Side-chain changes in a minibinder against a DUF6176 protein

The target is a DUF6176 family protein from Halorubellus, possibly a single domain of it. Its site combines strands, helices and loops, with many acidic side chains among nonpolar and aromatic ones.

Target sequence: MTEVQLARCEVRSGKEDRIRDWYETLANDRFSETAASLVSEGTLTESAFLQQNEGGASYLYVLMEWTDSDDAPPSADETLAIVEEHHDVLAETLVGEDWEELEPLGHMVNPER

The starting binder, a helical protein of 89 residues: DEDINTLYKAIMYLIRYADGPEKQELMALYRVIRKLFRRRPDAEEIFAILREKFPGNERLLKVIDLIERAVKAGIKSKRELEEFFERAR

Modelled complex:
Amino acid sequence: MTEVQLARCEVRSGKEDRIRDWYETLANDRFSETAASLVSEGTLTESAFLQQNEGGASYLYVLMEWTDSDDAPPSADETLAIVEEHHDVLAETLVGEDWEELEPLGHMVNPER
Amino acid sequence: DEDINTLYKAIMYLIRYADGPEKQELMALYRVIRKLFRRRPDAEEIFAILREKFPGNERLLKVIDLIERAVKAGIKSKRELEEFFERAR
Repeated sequence: MTEVQLARCEVRSGKEDRIRDWYETLANDRFSETAASLVSEGTLTESAFLQQNEGGASYLYVLMEWTDSDDAPPSADETLAIVEEHHDVLAETLVGEDWEELEPLGHMVNPER
Repeated sequence: DEDINTLYKAIMYLIRYADGPEKQELMALYRVIRKLFRRRPDAEEIFAILREKFPGNERLLKVIDLIERAVKAGIKSKRELEEFFERAR
């Protein structure tokens, strides 16, 4: 079984490019570290979306999918640096890290994936 | 919320300097914290959930107690956390 969560948090004014650059780093230049951290965290997918509003607050949306198993796989030391950096970037760029979880209505997963 | 940030930084610090079986055990704690982070429970609720998840695990319960002390002390930075954990050794 998998669990899914969608949550959003307001982005500090002027930090939108910082978030864009960071997620590009996670998904491209440092993807091997990102992938290792997802494995060690039991995360199946993490998808991030930026809503940048003209004249209003911007929001970071994060859609998470993970296993409901509590088993802990072995961790690699190199994954801790990128996890720590990720939380530092979020603290720098998000307003208070005051996440708003959206109500899940359904999670329909293709059984062939 | 500054308390939740302190909690997160504290567990990352402990994992970073742990080795072998202790690190793996702390990762199990971290996974529970991560699933709760964006669900907006207050820190007291997180600590209660953590204790319910690891009943009888004296090492993790002691770690949970230590992290809770750091949060209640109002610690906000890596430097403050490092000093706190060094004094608690």

All structures and changes in binding here are computed, not measured. Each round changes the binder and compares it with the parent sequence, the best design so far, which stays in place unless a variant beats it.

The first round makes K9Y and D42S. Binder Lys9, in the first helix, only grazes target Asp88, and loop residue Asp42 has no lasting contact. In predicted binding, the advantage goes to the variant, which becomes the parent sequence. Tyr9 hydrogen-bonds to Asp88, while Ser42 stays free. Either the new bond or the removal of an acid facing an acidic target could help.

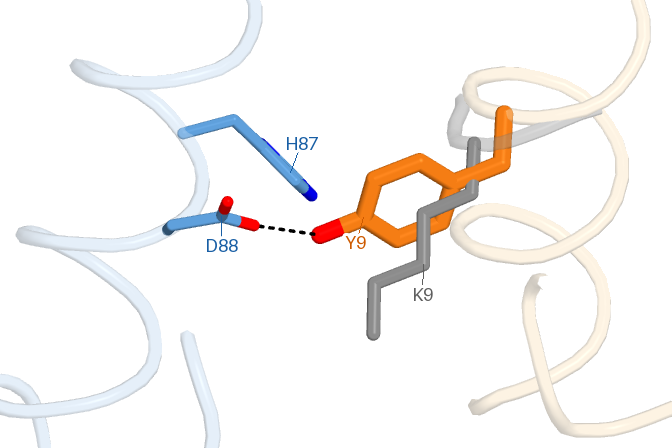
K9Y with target His87 and Asp88, showing the old side chain in gray, the new in orange and target residues in blue. Dashes in these pictures mark polar contacts in a single prediction; only those that persist from model to model count as bonds in the text.

Next come Y8E and K35R. Binder Tyr8 rests on target His87, while Lys35, in the second helix, lies against target Trp66 and hydrogen-bonds to the Thr67 backbone. The variant is predicted to engage the target less strongly than the parent sequence. It has no reliable pose. Trading a ring for an acid may be the cost, but the changes cannot be separated.

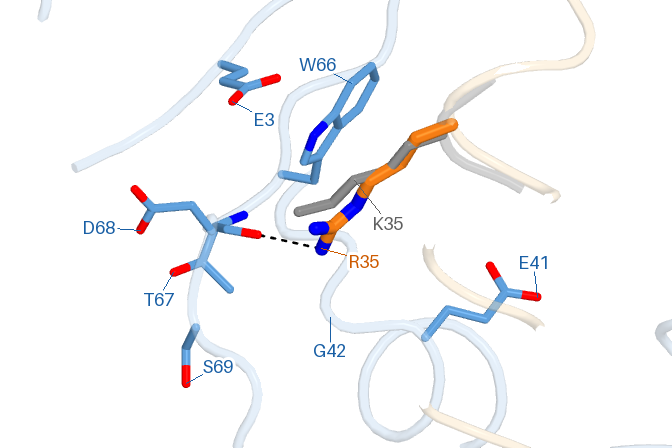
K35R with target Glu3, Trp66 and Thr67.

R39E replaces a second-helix arginine that forms a salt bridge with target Glu101. The change appears highly detrimental to predicted binding. No dependable pose emerges, but the reversal probably turns attraction into repulsion.

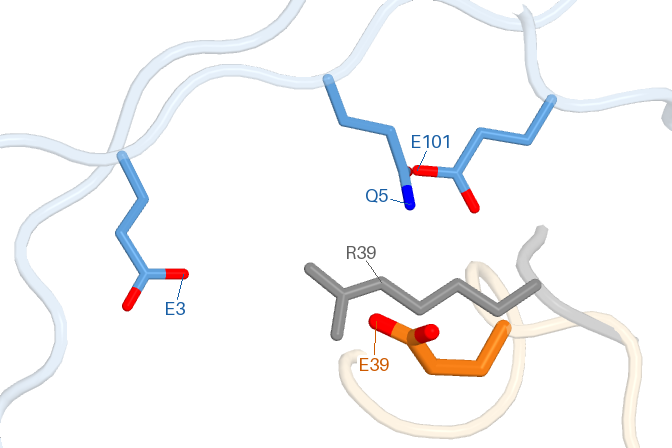
R39E with target Glu3, Gln5 and Glu101.

R34K and K78R follow. Binder Arg34 lies against target Glu41 and pairs with it and Glu46, while Lys78, in the fifth helix, pairs with target Glu84 and Asp88. Against the parent sequence, the variant roughly ties on predicted affinity and is not kept. Lys34 retains Glu41 and Arg78 retains Asp88, so preserving the charges may be enough.

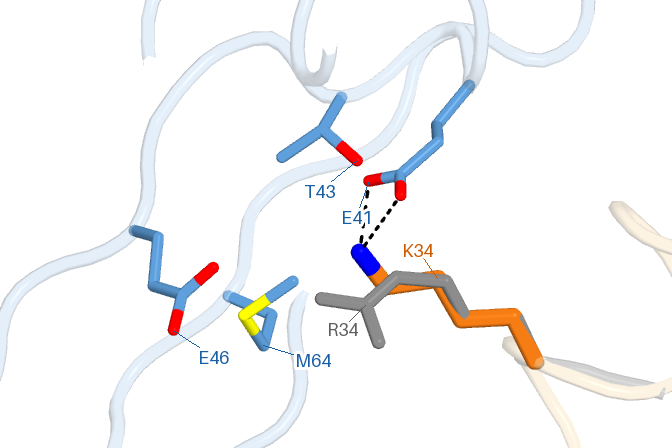
R34K with target Glu41 and Glu46.

The next round combines R38S with K78R. Binder Arg38, in the second helix, packs against target Ala7, Val62 and Trp99, and Lys78 bridges to Glu84 and Asp88. Here the predicted advantage lies with the parent sequence. The variant cannot be placed with confidence. Since K78R was tolerated alongside R34K, suspicion falls on serine, probably too short to cover the nonpolar patch.

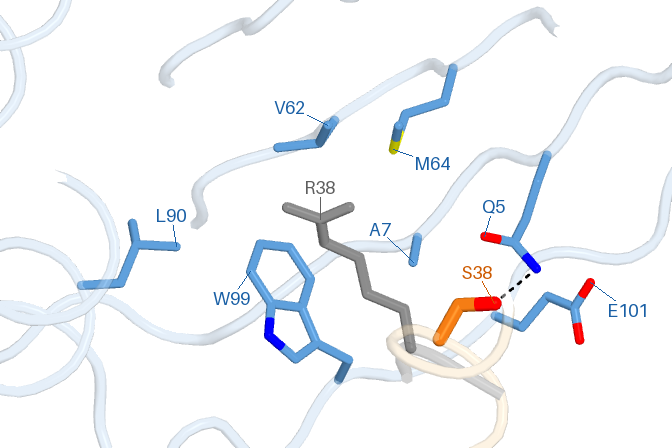
R38S with target Ala7, Val62 and Trp99.

Y8M, Y9Q and R38E arrive together. Binder Tyr8 rests on target His87, Tyr9 bonds to Asp88, and Arg38 covers the Trp99 patch. This variant is expected to engage the target far less strongly. Its pose is uncertain, and both the lost rings and the reversed charge are plausible causes.

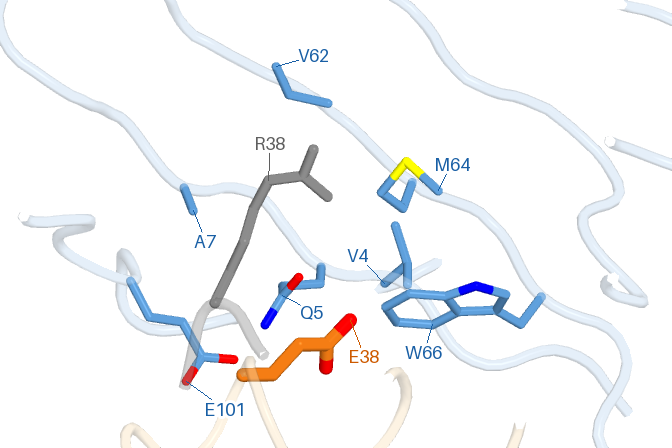
R38E, laid onto the earlier design's pose, with target Ala7, Val62 and Glu101.

R38P and R40K change that same arginine and a loop neighbor, binder Arg40, which hydrogen-bonds to the backbone of target Glu97 and leans on Trp99. The pair appears very damaging to predicted binding. No trustworthy pose results. Proline may distort the helix as well as give up the packing, though it is not tested alone.

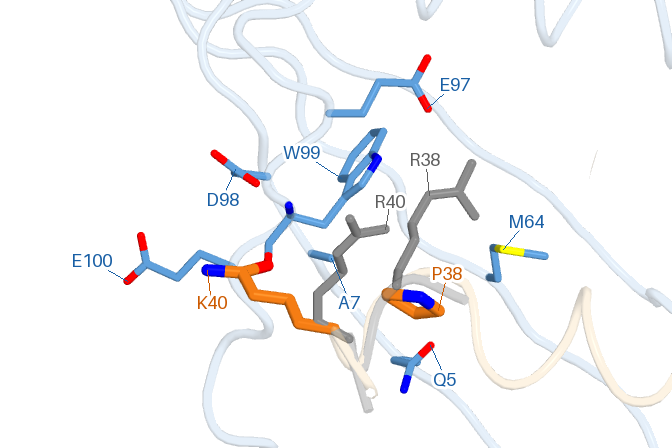
R38P and R40K with target Ala7, Glu97 and Trp99.

R40E changes only the binder arginine touching target Glu97 and Trp99. The variant about ties on predicted affinity, so the parent sequence stands. Glu40 sits near the like charge of target Asp98, but packs against Asp98 and Trp99 and bonds to the Trp99 backbone. These contacts may offset the repulsion, and positive charge seems dispensable here.

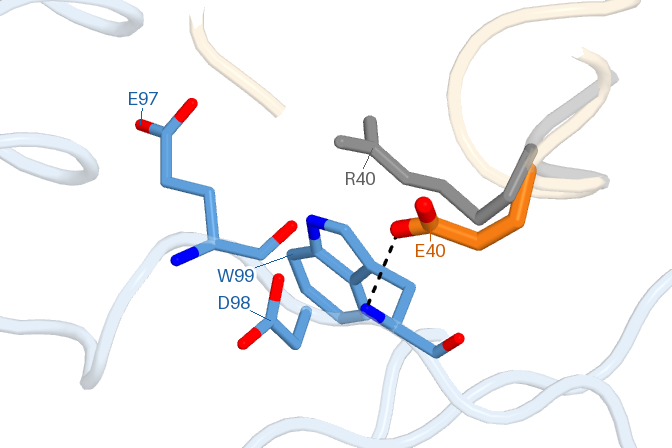
R40E with target Glu97, Asp98 and Trp99.

K23A, M27E and R40D come next. In the binder's second helix, Lys23 pairs with target Asp77 and Met27 touches Ser40, while Arg40 contacts Glu97 and Trp99. The computed comparison favors the parent sequence. Ala23 loses contact, Glu27 only brushes the target, and Asp40 lies near target Asp98. Despite new contacts elsewhere, the lost salt bridge and added negative charge probably cost more.

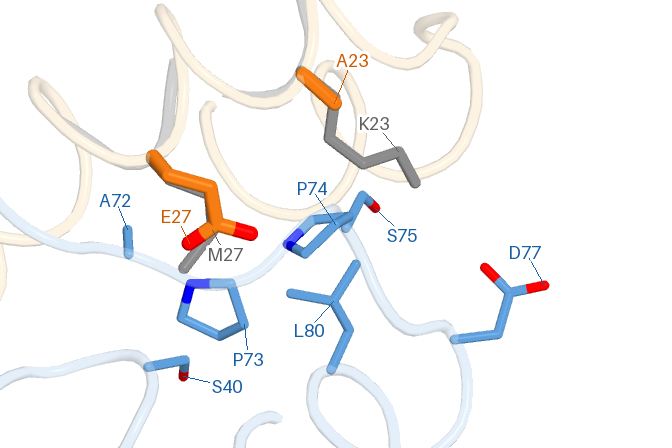
M27E and K23A with target Ser40, Ser75 and Asp77.

R31K alters a second-helix residue lying against target Glu41. The variant is modelled as engaging the target less strongly. Lys31 keeps that packing, and binder Arg40 even gains a salt bridge to target Asp98, so the contacts do not explain the loss.

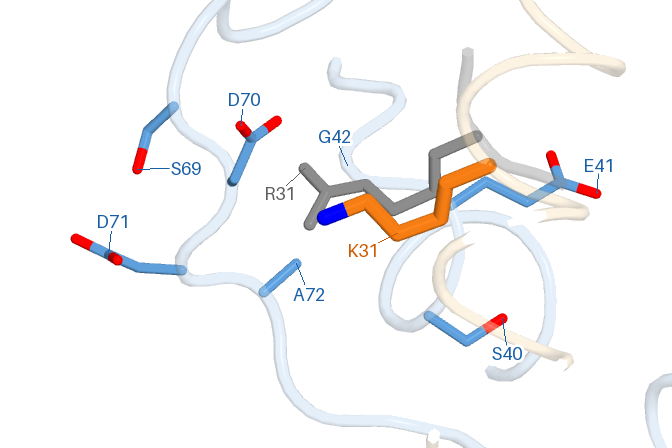
R31K with target Ser40, Glu41 and Ala72.

R16E and R38L replace binder Arg16, a first-helix partner of target Glu84, and Arg38 on the nonpolar patch. Together they appear severely detrimental to predicted binding. With no reliable pose, we can only infer that Glu16 repels Glu84, that leucine lacks arginine's reach and charge, or both.

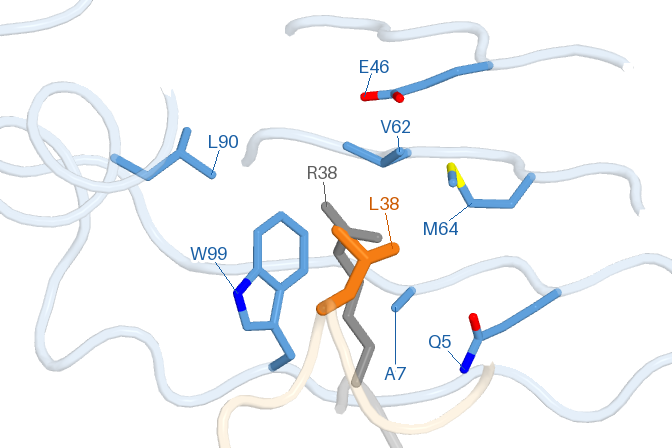
R38L with target Ala7, Val62 and Trp99.

F37M changes a second-helix ring that rests on target His87. On predicted affinity the variant is about level, and it is set aside. Met37 hardly reaches His87, while binder Tyr8 gains a hydrogen bond to the target Val83 backbone, perhaps compensating.

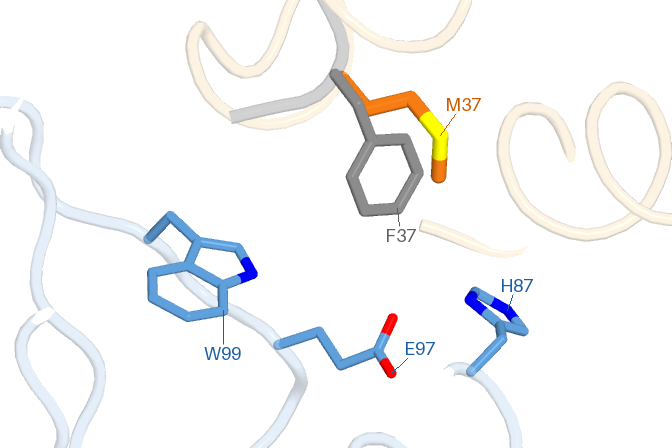
F37M with target His87, Glu97 and Trp99.

D1S, Y8L and R40F are tried together. Binder Asp1 has no lasting contact in this parent sequence, Tyr8 rests on target His87, and Arg40 touches Glu97 and Trp99. The predicted advantage goes to the variant, now the parent sequence. The pose shifts: Ser1 grazes target Gly96 and Glu97, Leu8 keeps His87, and Phe40 spreads over Gln5, Ala7, Trp99 and Glu101. Binder Met27 and Tyr30 lose their contacts with target Ser40 and Glu41. The ring's packing may help, as may shedding an acid, but no change is isolated.

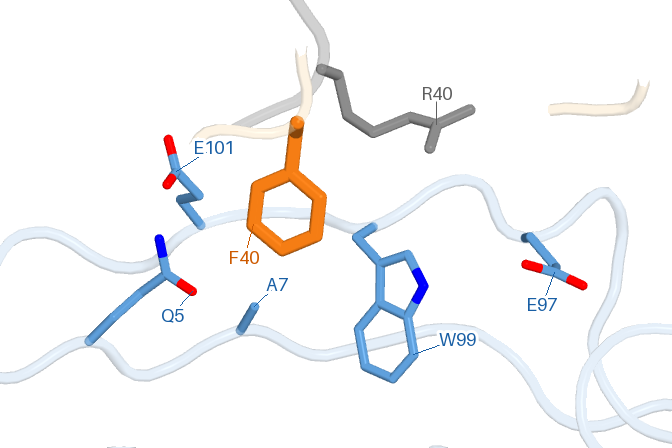
R40F with target Gln5, Ala7, Trp99 and Glu101.

I15V shortens a first-helix side chain that packs against target Leu80. The variant is predicted to engage the target far more strongly and becomes the parent sequence. Val15 still meets Leu80, but the pose shifts again. Binder Ser1, Tyr9 and Lys23 gain hydrogen bonds to the backbone of target Gly96, Asp88 and Glu78, respectively, while contacts including Leu8 with His87 and Lys23 with Asp77 disappear. Removing one methyl group may let the helices settle more snugly.

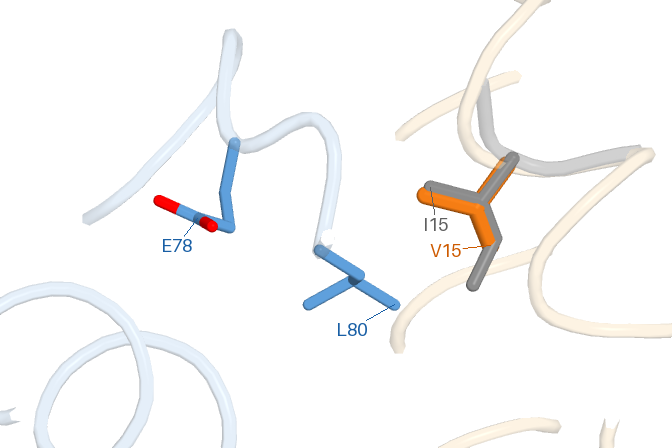
I15V with target Glu78 and Leu80, the old binder laid onto the new pose.

N5S, M27F and Y30F follow. Binder Asn5 skims target Glu97. In the current pose, Met27 again touches target Ser40, and Tyr30 hydrogen-bonds to Glu41 and packs against it and Leu80. The set appears strongly detrimental to predicted binding. Ser5 still skims Glu97, Phe27 moves to target Ser75, Ala76 and Leu80, and Phe30 to Val83. Binder Lys35 also loses its salt bridge to target Glu3. The missing hydroxyl and the added bulk may both pull the second helix from its polar partners.

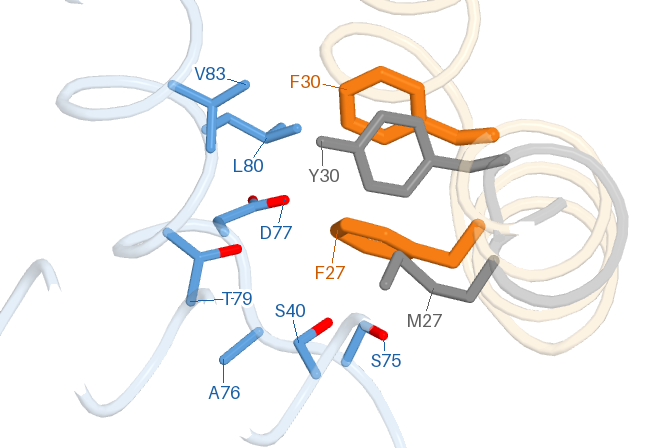
M27F and Y30F with target Ser40, Ser75, Leu80 and Val83.

Another round joins N5S, A18S and K78R. Binder Asn5 skims target Glu97, loop residue Ala18 has no stable contact, and Lys78 lies against Glu84 and pairs with it and Asp88. The variant loses on predicted affinity. Ser5 bonds to Glu97, Ser18 stays free, and Arg78 keeps both salt bridges, so these local contacts offer little explanation. Elsewhere, binder Tyr9 leaves target Glu84 and Lys23 loses its bond to Glu78, which may matter.

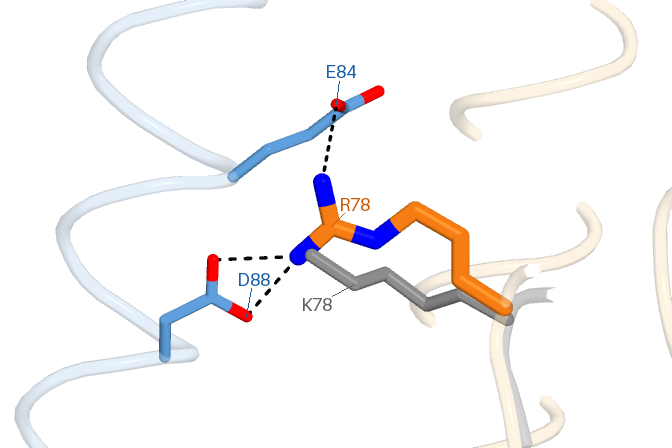
K78R with target Glu84 and Asp88.

K35E replaces the binder lysine that pairs with target Glu3 and lies against Trp66. The prediction favors the parent sequence by a wide margin. Glu35 holds no lasting contact, and binder Lys23 and Arg34 lose hydrogen bonds to target Glu78 and His87. Repulsion from nearby acids probably unsettles the whole helix.

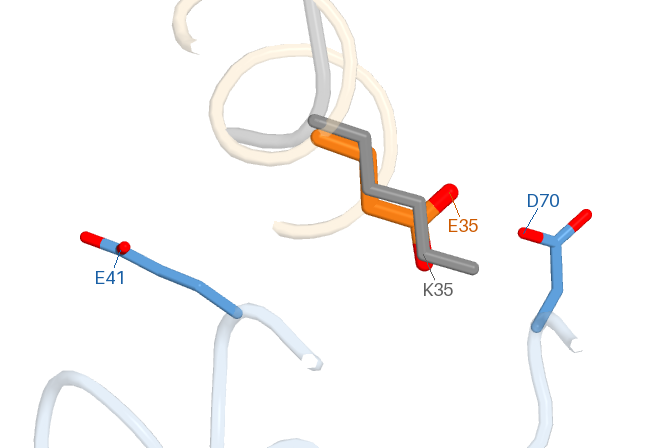
K35E with target Glu41 and Asp70, the old binder laid onto the new pose.

The best design overall carries D1S, Y8L, K9Y, I15V, R40F and D42S. It is predicted to bind far better than the start, with a confidently modelled interface.

Final sequence: SEDINTLLYAIMYLVRYADGPEKQELMALYRVIRKLFRRFPSAEEIFAILREKFPGNERLLKVIDLIERAVKAGIKSKRELEEFFERAR

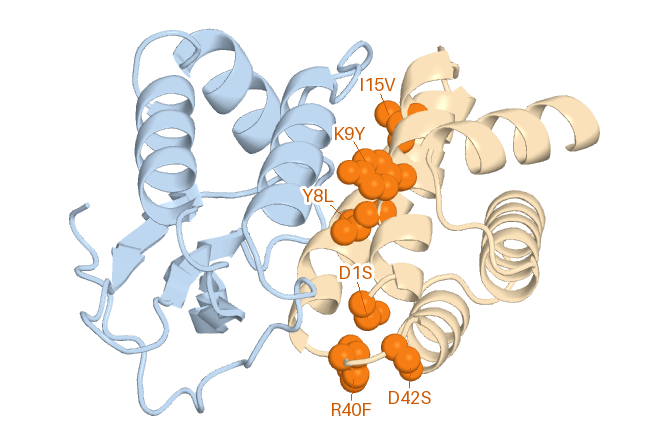
The whole final complex, with the target pale blue, the binder pale orange and side chains that differ from the start as orange spheres.

The predictions favor a binder that meets this target's acids with positive charge. The clearest cases are binder Lys35 at target Glu3 and Arg39 at Glu101, supported by Arg16, Arg34 and Lys78 at Glu84, Glu41 and Asp88. Position 31 prefers arginine to lysine. Arg38 seems to need its long side chain over target Ala7, Val62 and Trp99, although every replacement came with other changes.

They also favor compact valine at binder position 15 against target Leu80, beside Met12, and tyrosines at 9 and 30 that both pack and hydrogen-bond. Positions 37 and 40 are more tolerant, and Phe40 shows no steady contact in the final model. The changes to avoid are acids at 35 or 39 and, less certainly, an acid at 16, any replacement of Arg38, and paired phenylalanines at 27 and 30.